The target is a peroxiredoxin (alkyl hydroperoxide reductase subunit C) from Pseudoclavibacter: MSEFAPPLESISLVDHRGGMRVVAGPAASARLLVFVPGAFTPVCADEVRELVELVDSARNTGRSSALAPGFEVFVVATDSAATLRAWLHDLGADGVLTGCSDFWPHGRAARAYGAFDEGSGAATRRTFLLRADGSYRLVASAHPGEARVRADHAAALHLLAEGL

The starting design is an 85-residue minibinder: GREETRKEVIDLLASDMPYEIIEKRFKELLKKAPPKEKKESKFLYGLRLNFVEMLKIEEPDLSEEEVKEKIKEYLEKTAKKYKDF

Computed backbone of the complex, before any changes:
Amino acid sequence: MSEFAPPLESISLVDHRGGMRVVAGPAASARLLVFVPGAFTPVCADEVRELVELVDSARNTGRSSALAPGFEVFVVATDSAATLRAWLHDLGADGVLTGCSDFWPHGRAARAYGAFDEGSGAATRRTFLLRADGSYRLVASAHPGEARVRADHAAALHLLAEGL
Amino acid sequence: GREETRKEVIDLLASDMPYEIIEKRFKELLKKAPPKEKKESKFLYGLRLNFVEMLKIEEPDLSEEEVKEKIKEYLEKTAKKYKDF
């Protein structure tokens, strides 16, 4: 079981609605940071659909534990913000997940987290839990072409729903 | 078939229409597309959006006509590689 690493230097990315989201460093809330290789690809789409189900479940269940602070779930890819908006809308995820564009400088957030593949020019399948202070821990990963394990994401979301 | 749908999608995505009109017509085209071809069409749509953003960053001085020519060339080349994704 990995301990939380100290916060990285702060990074903010444009989200799929044109806002800014802090993906590294301190912020108002705990976050789940889900790197994906690319929008509109089969495995990534399957994972996003699964995340929507898990996040909806965790938020409904965790609401009565309470007064726990809210959390955010970020899907981070080296696609443009416009691409992420179109993709998440297509998947019905737009109101549940926040897409964060690691497009420019290309892969800067993925690189900072050790989740960038130079050969493909895309993020790798790594998921991090972030505390509000920005300390972070790897909680799921998968090899190229393979989805992350549902149970790993469910466990991470359970921790977030309880107030990490 | 598949090649005809791919050509129709690329022609639309590289057309000389405002983005809002391209988006609207793309959604209409998807409603009529066979299920197998919807995934490839959506992939091409995403590639177009990324490529336009890249052109704005790397080649901001291109004319609209030059941008649209580059979009067509890019999508035609990349569509042949779809099965690699």

The site combines target loop residues, including Phe40, Thr41, Asp79, Ser80, Phe103 and Trp104, with helical ones such as Thr83 and Asp90. The binder meets it with helix 3. Its Lys42 forms a salt bridge with Asp90, Asn50 hydrogen-bonds around Asp79 and Thr83, and Glu53, Met54 and Ile57 lie against Phe103. All structures and binding outcomes here come from modeling, not measurement. Each round modifies the baseline, the best design so far.

Round 1, E23W/F43Y/N50Q/E53M, is predicted to diminish binding sharply. The variant has no reliable pose, so its new contacts are unknown. In the baseline, binder Asn50 hydrogen-bonds to target Asp79, Thr83 and the Ser80 backbone. Glutamine has the same amide on a longer arm and may overshoot these partners, though the other substitutions could also be responsible.

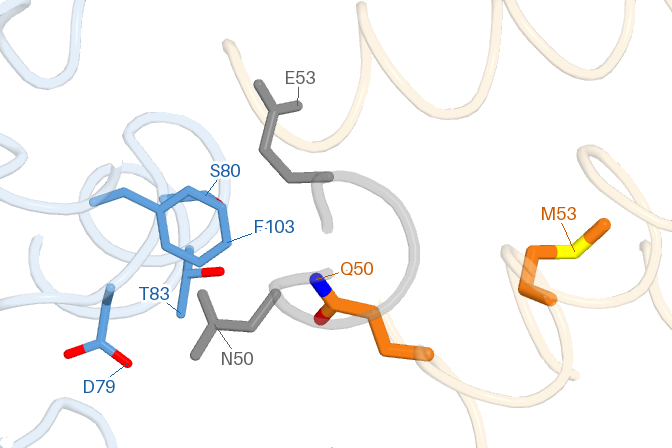
N50Q and E53M overlaid on the earlier pose near target Asp79, Ser80, Thr83 and Phe103, with old side chains gray, new ones orange and target residues blue. Here and below, any dashes link polar atoms that lie close in one sampled model; some don't hold up in repeat predictions, and the text doesn't count them.

With K42L/E53V/I57L in round 2, computed binding falls steeply. The model cannot place this binder with confidence. Leucine might preserve binder Lys42's packing against target Phe40, but it has no charge to pair with Asp90.

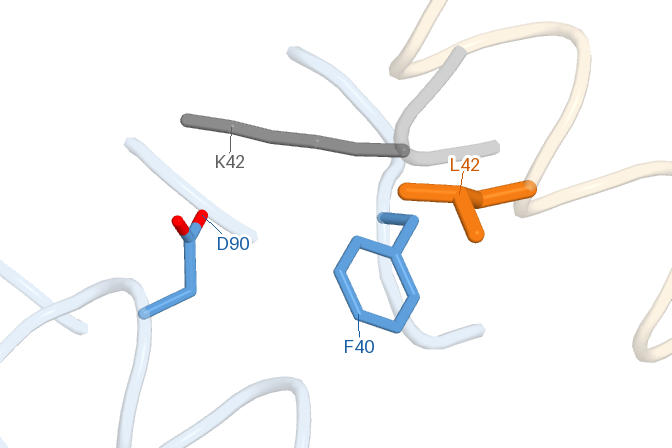
K42L beside target Phe40 and Asp90.

Round 3 tries E23I/K42R/F85Q, and the predicted effect is strongly negative. Again no dependable pose emerges. Arginine retains binder Lys42's charge, so charge alone may not suffice there, although the loss of binder Phe85, which grazes target Pro42, clouds that inference.

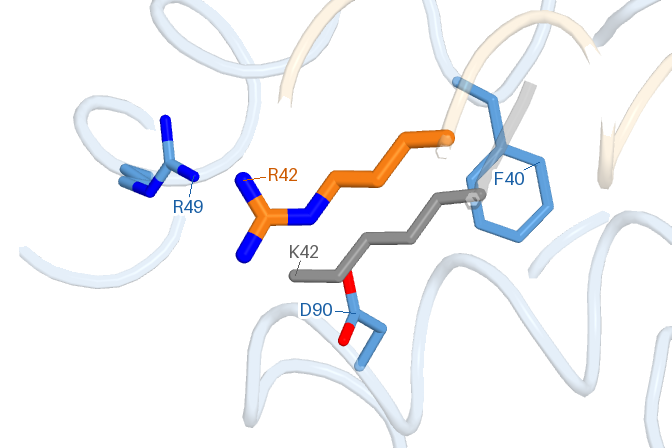
K42R with target Phe40, Arg49 and Asp90.

In round 4, K42N/E53I/M54S/E58N sends computed binding far down. The placement is uncertain. Asparagine cannot make the salt bridge to target Asp90, and serine offers much less surface than binder Met54 for covering target Phe103.

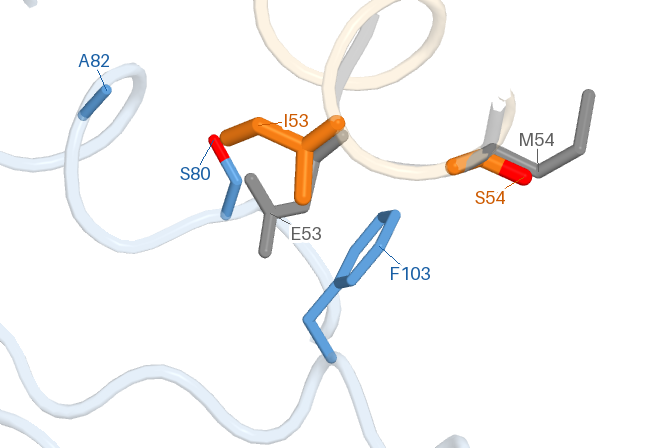
E53I and M54S superposed on the earlier pose near target Ser80, Ala82 and Phe103.

F43M/N50P/F85A, in round 5, is predicted to diminish binding greatly. The complex is poorly defined. Proline removes binder Asn50's hydrogen-bonding amide and tends to distort helices, while methionine replaces the ring that rests on target Thr41.

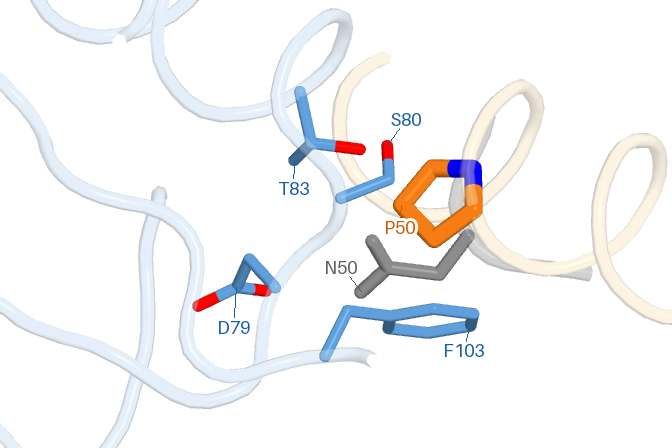
N50P laid onto the earlier pose beside target Asp79, Ser80, Thr83 and Phe103.

Round 6 brings E23R/K42R/E53V, with a large negative predicted effect. No trustworthy pose remains. Binder Glu53 lies against target Ser80 and Phe103, a reminder that a charged side chain can also pack. Valine is shorter and less suited to helices, but its effect cannot be separated from those of the arginines.

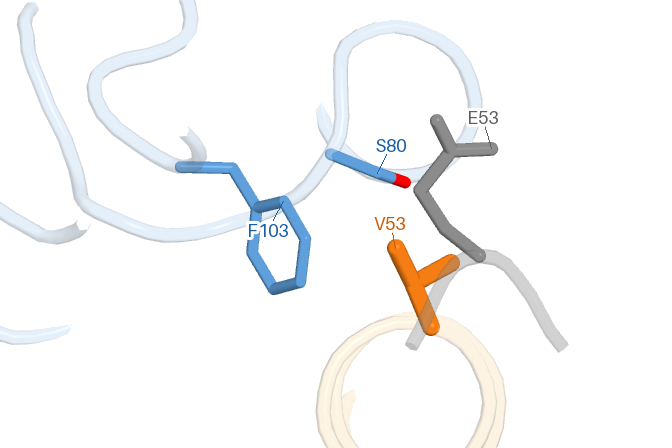
E53V next to target Ser80 and Phe103.

For K42V/G46M/N50Q/I57W in round 7, computed binding drops heavily. The model settles on no clear arrangement. Binder Gly46 just brushes target Phe40 and Thr83, so methionine may crowd that gap, while the salt bridge is removed and the amide at position 50 is extended.

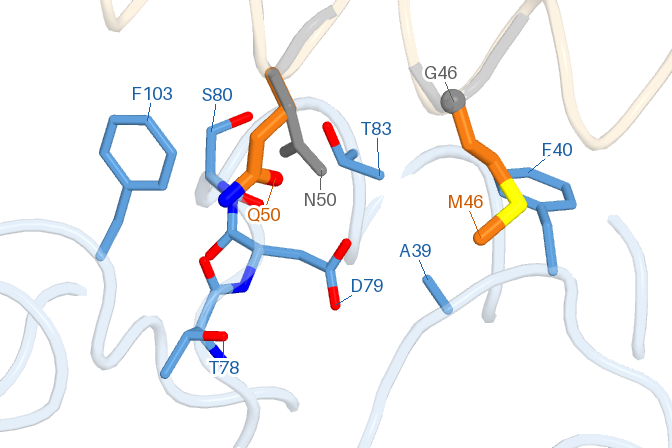
N50Q and G46M overlaid on the earlier pose among target Ala39, Phe40, Thr78, Asp79, Ser80, Thr83 and Phe103.

Round 8, L49E/M54W/I57L, is predicted to weaken binding severely. Its docking is unresolved. Glutamate puts a charge where binder Leu49 covers target Thr83, and tryptophan may be too bulky beside target Phe103.

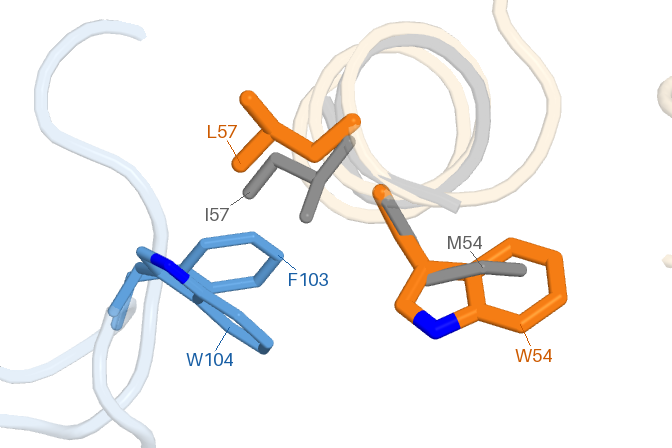
I57L and M54W superposed on the earlier pose by target Phe103 and Trp104.

The substitutions in round 9 are Y19R/L49A/I57L, and computed binding goes down a long way. No pose is convincing. Alanine shortens the side chain covering target Thr83, and leucine reshapes the one against Phe103 and Trp104. Either could matter, since similar chemistry does not guarantee a similar fit.

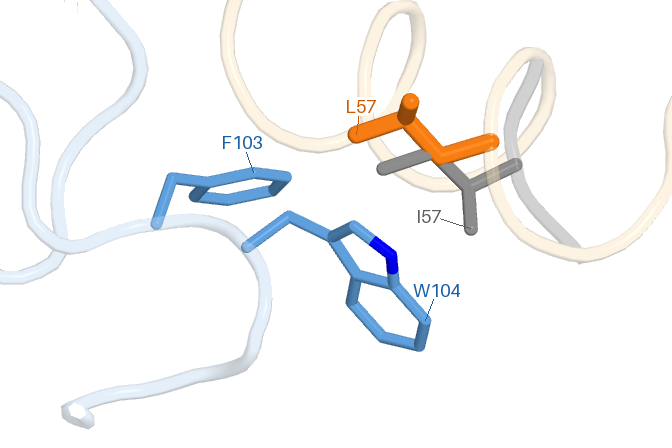
I57L laid onto the earlier pose against target Phe103 and Trp104.

Round 10, Y19E/E73K/T78N, is predicted to boost binding, and becomes the baseline. None of these positions, on binder helices 2 and 4, touches the target steadily before or after, so their contacts do not explain the gain. In this baseline, binder Tyr45 rests on target Ala86 and binder Phe85 on target Thr41.

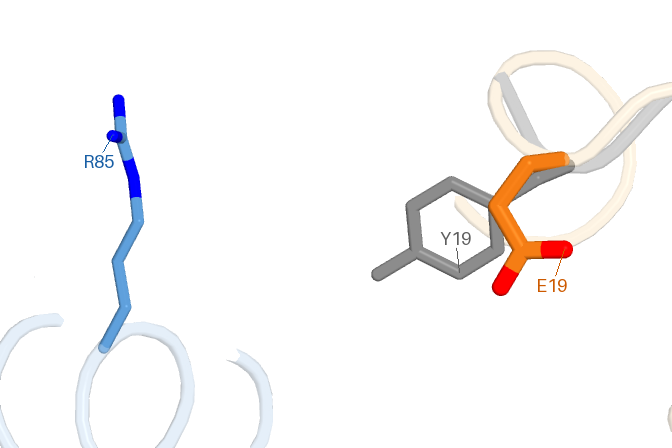
Y19E with target Arg85.

In round 11, G1S/E37D/N50D/I57E has a strongly negative predicted effect. The binder loses its well-defined placement. Aspartate matches binder Asn50 in size, but its side chain cannot normally donate a hydrogen bond and would probably repel target Asp79.

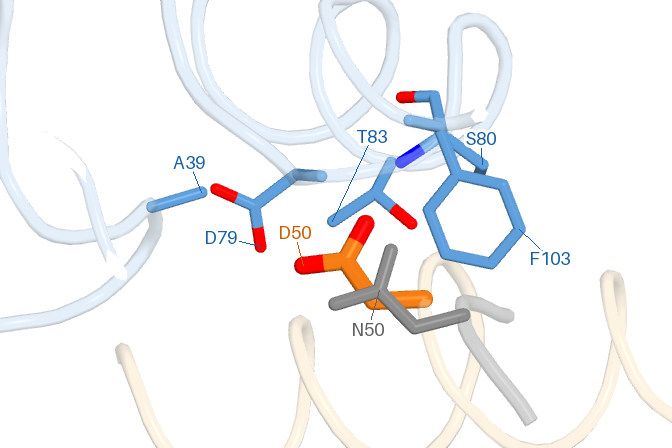
N50D overlaid on the earlier pose near target Ala39, Asp79, Ser80, Thr83 and Phe103.

Round 12 tests Y45H/E53L/F85L, and computed binding plunges. The pose is unreliable. The binder rings against target Ala86 and Thr41 give way to smaller groups, and leucine at 53 may suit target Phe103 while offering nothing polar to Ser80.

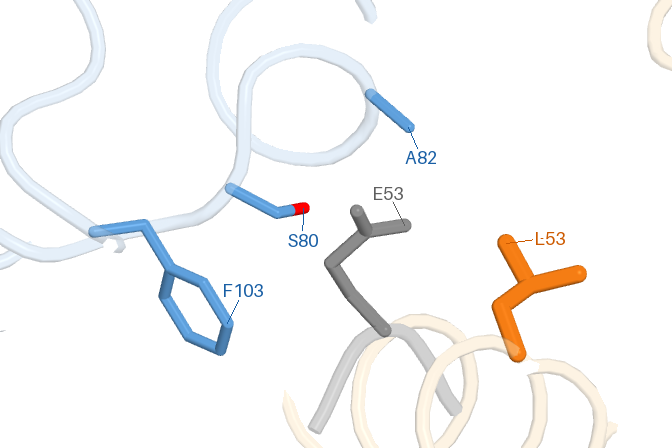
E53L superposed on the earlier pose beside target Ser80, Ala82 and Phe103.

F43Y/Y45H/N50Q, in round 13, is predicted to diminish binding drastically. The model finds no firm docking. Tyrosine adds a hydroxyl to the binder ring against target Thr41. This is also another loss involving glutamine at 50, consistent with a need for asparagine's shorter reach.

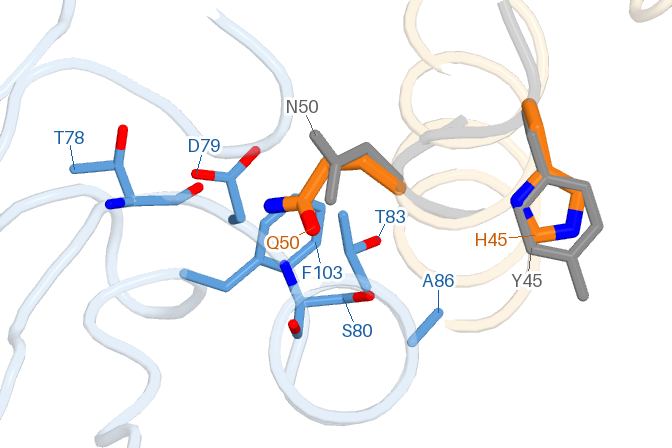
N50Q and Y45H laid onto the earlier pose among target Thr78, Asp79, Ser80, Thr83, Ala86 and Phe103.

With M54Y/I57E/F85Q in round 14, computed binding goes down. This time the pose holds. Binder Tyr54 still lies on target Phe103. Binder Glu57 hydrogen-bonds to and packs against Trp104, which binder Glu58 now also leans on, but Ile57's contact with Phe103 is gone. Binder Gln85 gives up target Thr41 and only skims Pro42. The new hydrogen bond may not repay the lost nonpolar packing.

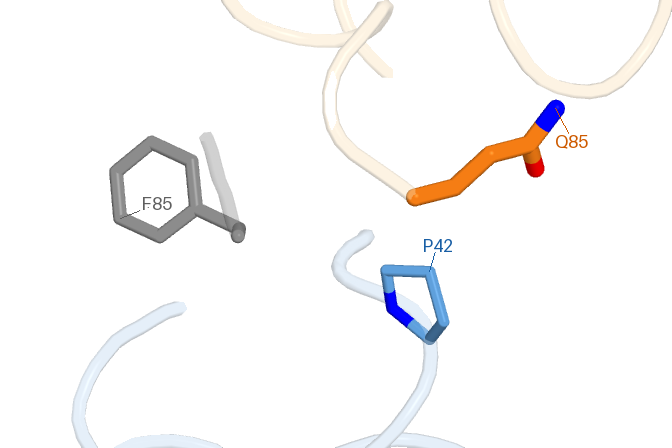
F85Q near target Pro42, with the old binder laid onto the new pose.

Round 15 introduces K36E/V67K/E69K, and the predicted effect is positive. These substitutions are carried forward. They change charges on binder helices 3 and 4, with no steady target contact before or after. An effect on the binder's own fold or charge distribution is possible, but the contacts give no explanation.

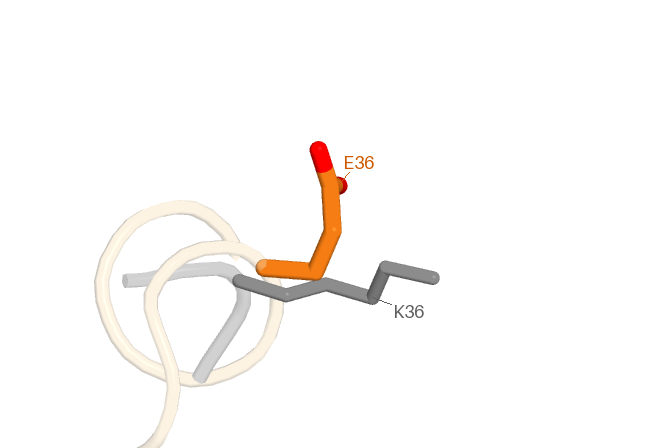
K36E, with no target residue close enough to draw.

For round 16, K42E/N50E/E53Q, computed binding declines dramatically. No credible pose is found. The binder's new glutamates at 42 and 50 would face target Asp90 and Asp79, probably turning a salt bridge and a hydrogen bond into repulsions.

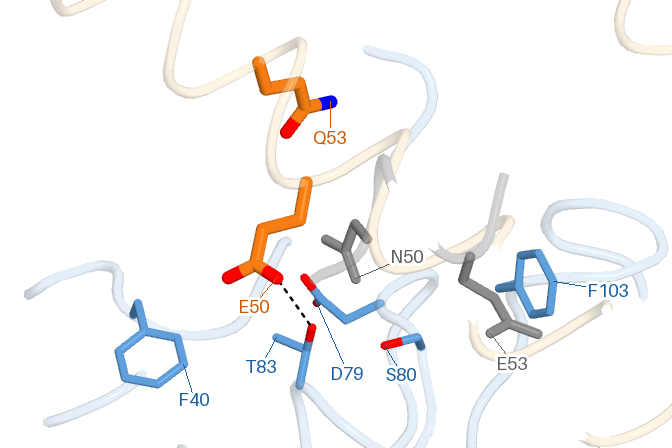
N50E and E53Q with target Phe40, Asp79, Ser80, Thr83 and Phe103.

G1S/P18D/I22V/A33I, in round 17, is predicted to boost binding and gives a new baseline. The positions lie in binder loops and helix 2, and neither old nor new residues contact the target steadily. The cause is unclear, and no single substitution can take the credit.

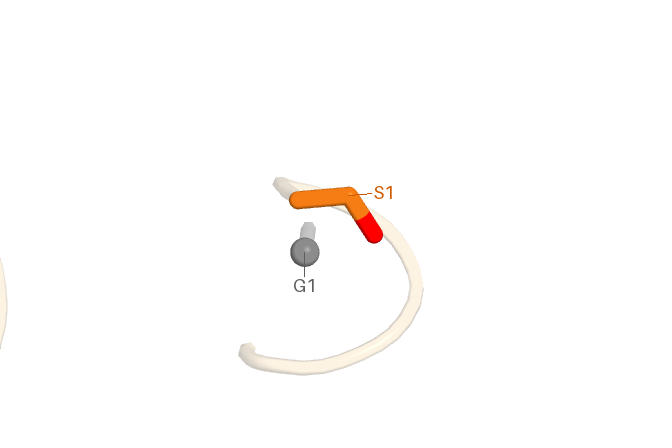
G1S, with no target residue near enough to show.

Round 18, F43M/L49I/I57E, has a heavily negative predicted effect. The binder's position becomes uncertain. Methionine replaces binder Phe43, which in this baseline touches both target Phe40 and Thr41, and isoleucine alters the shape against Thr83. Since Glu57 is compatible with a pose in round 14, the other two substitutions are plausible contributors.

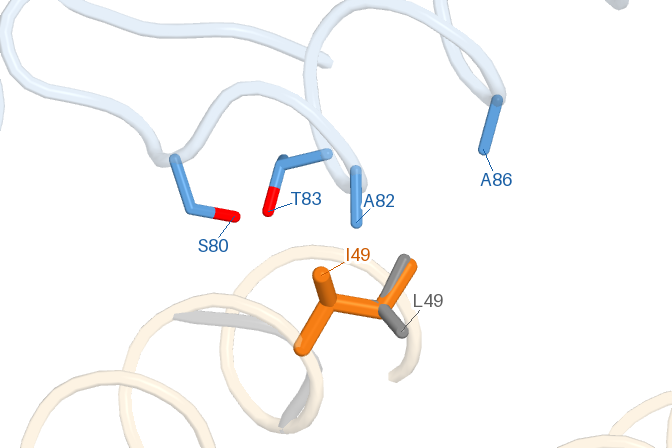
L49I overlaid on the earlier pose near target Ser80, Ala82, Thr83 and Ala86.

The best design is the round 17 baseline, which also carries the substitutions of rounds 10 and 15: SREETRKEVIDLLASDMDEEIVEKRFKELLKKIPPEEKKESKFLYGLRLNFVEMLKIEEPDLSEEEKKKKIKKYLEKNAKKYKDF

Its predicted binding is far better than the starting design's, and its interface is modeled with confidence. All the retained substitutions lie outside the contact surface.

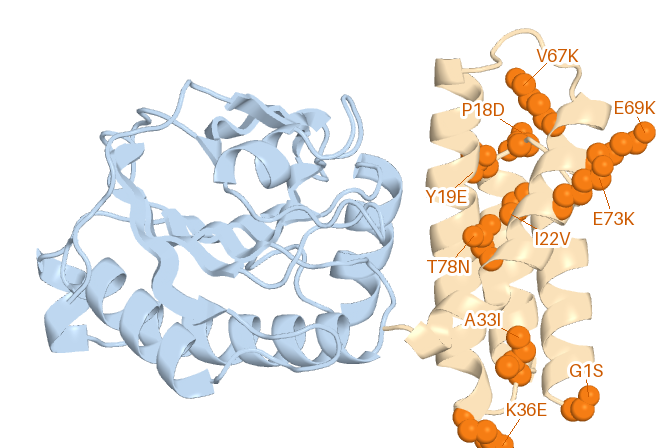
The whole final complex, with the target pale blue, the binder pale orange and side chains that differ from the start as orange spheres.

For this target, the predictions favor keeping the contact face of binder helix 3, although grouped substitutions leave each position's importance an inference. At its center they favor a short, neutral amide, Asn50, for target Asp79, Ser80 and Thr83, with nonpolar Leu49 also covering Thr83. At one end, positively charged Lys42 pairs with target Asp90, and aromatic Phe43 meets Phe40 and Thr41. At the other, the long side chains of Glu53 and Met54 and nonpolar Ile57 cover target Phe103, with Ile57 also reaching Trp104. Binder Tyr82 adds a ring against target Pro42, and Phe85 another against Pro37 and Thr41.

The predictions argue against acidic residues facing the target's aspartates, proline or a longer side chain at binder position 50, bulk at 46, and trading nonpolar packing for polar groups. Even conservative swaps on this face appear only in variants predicted to bind worse, so the predictions favor seeking improvement elsewhere on the binder.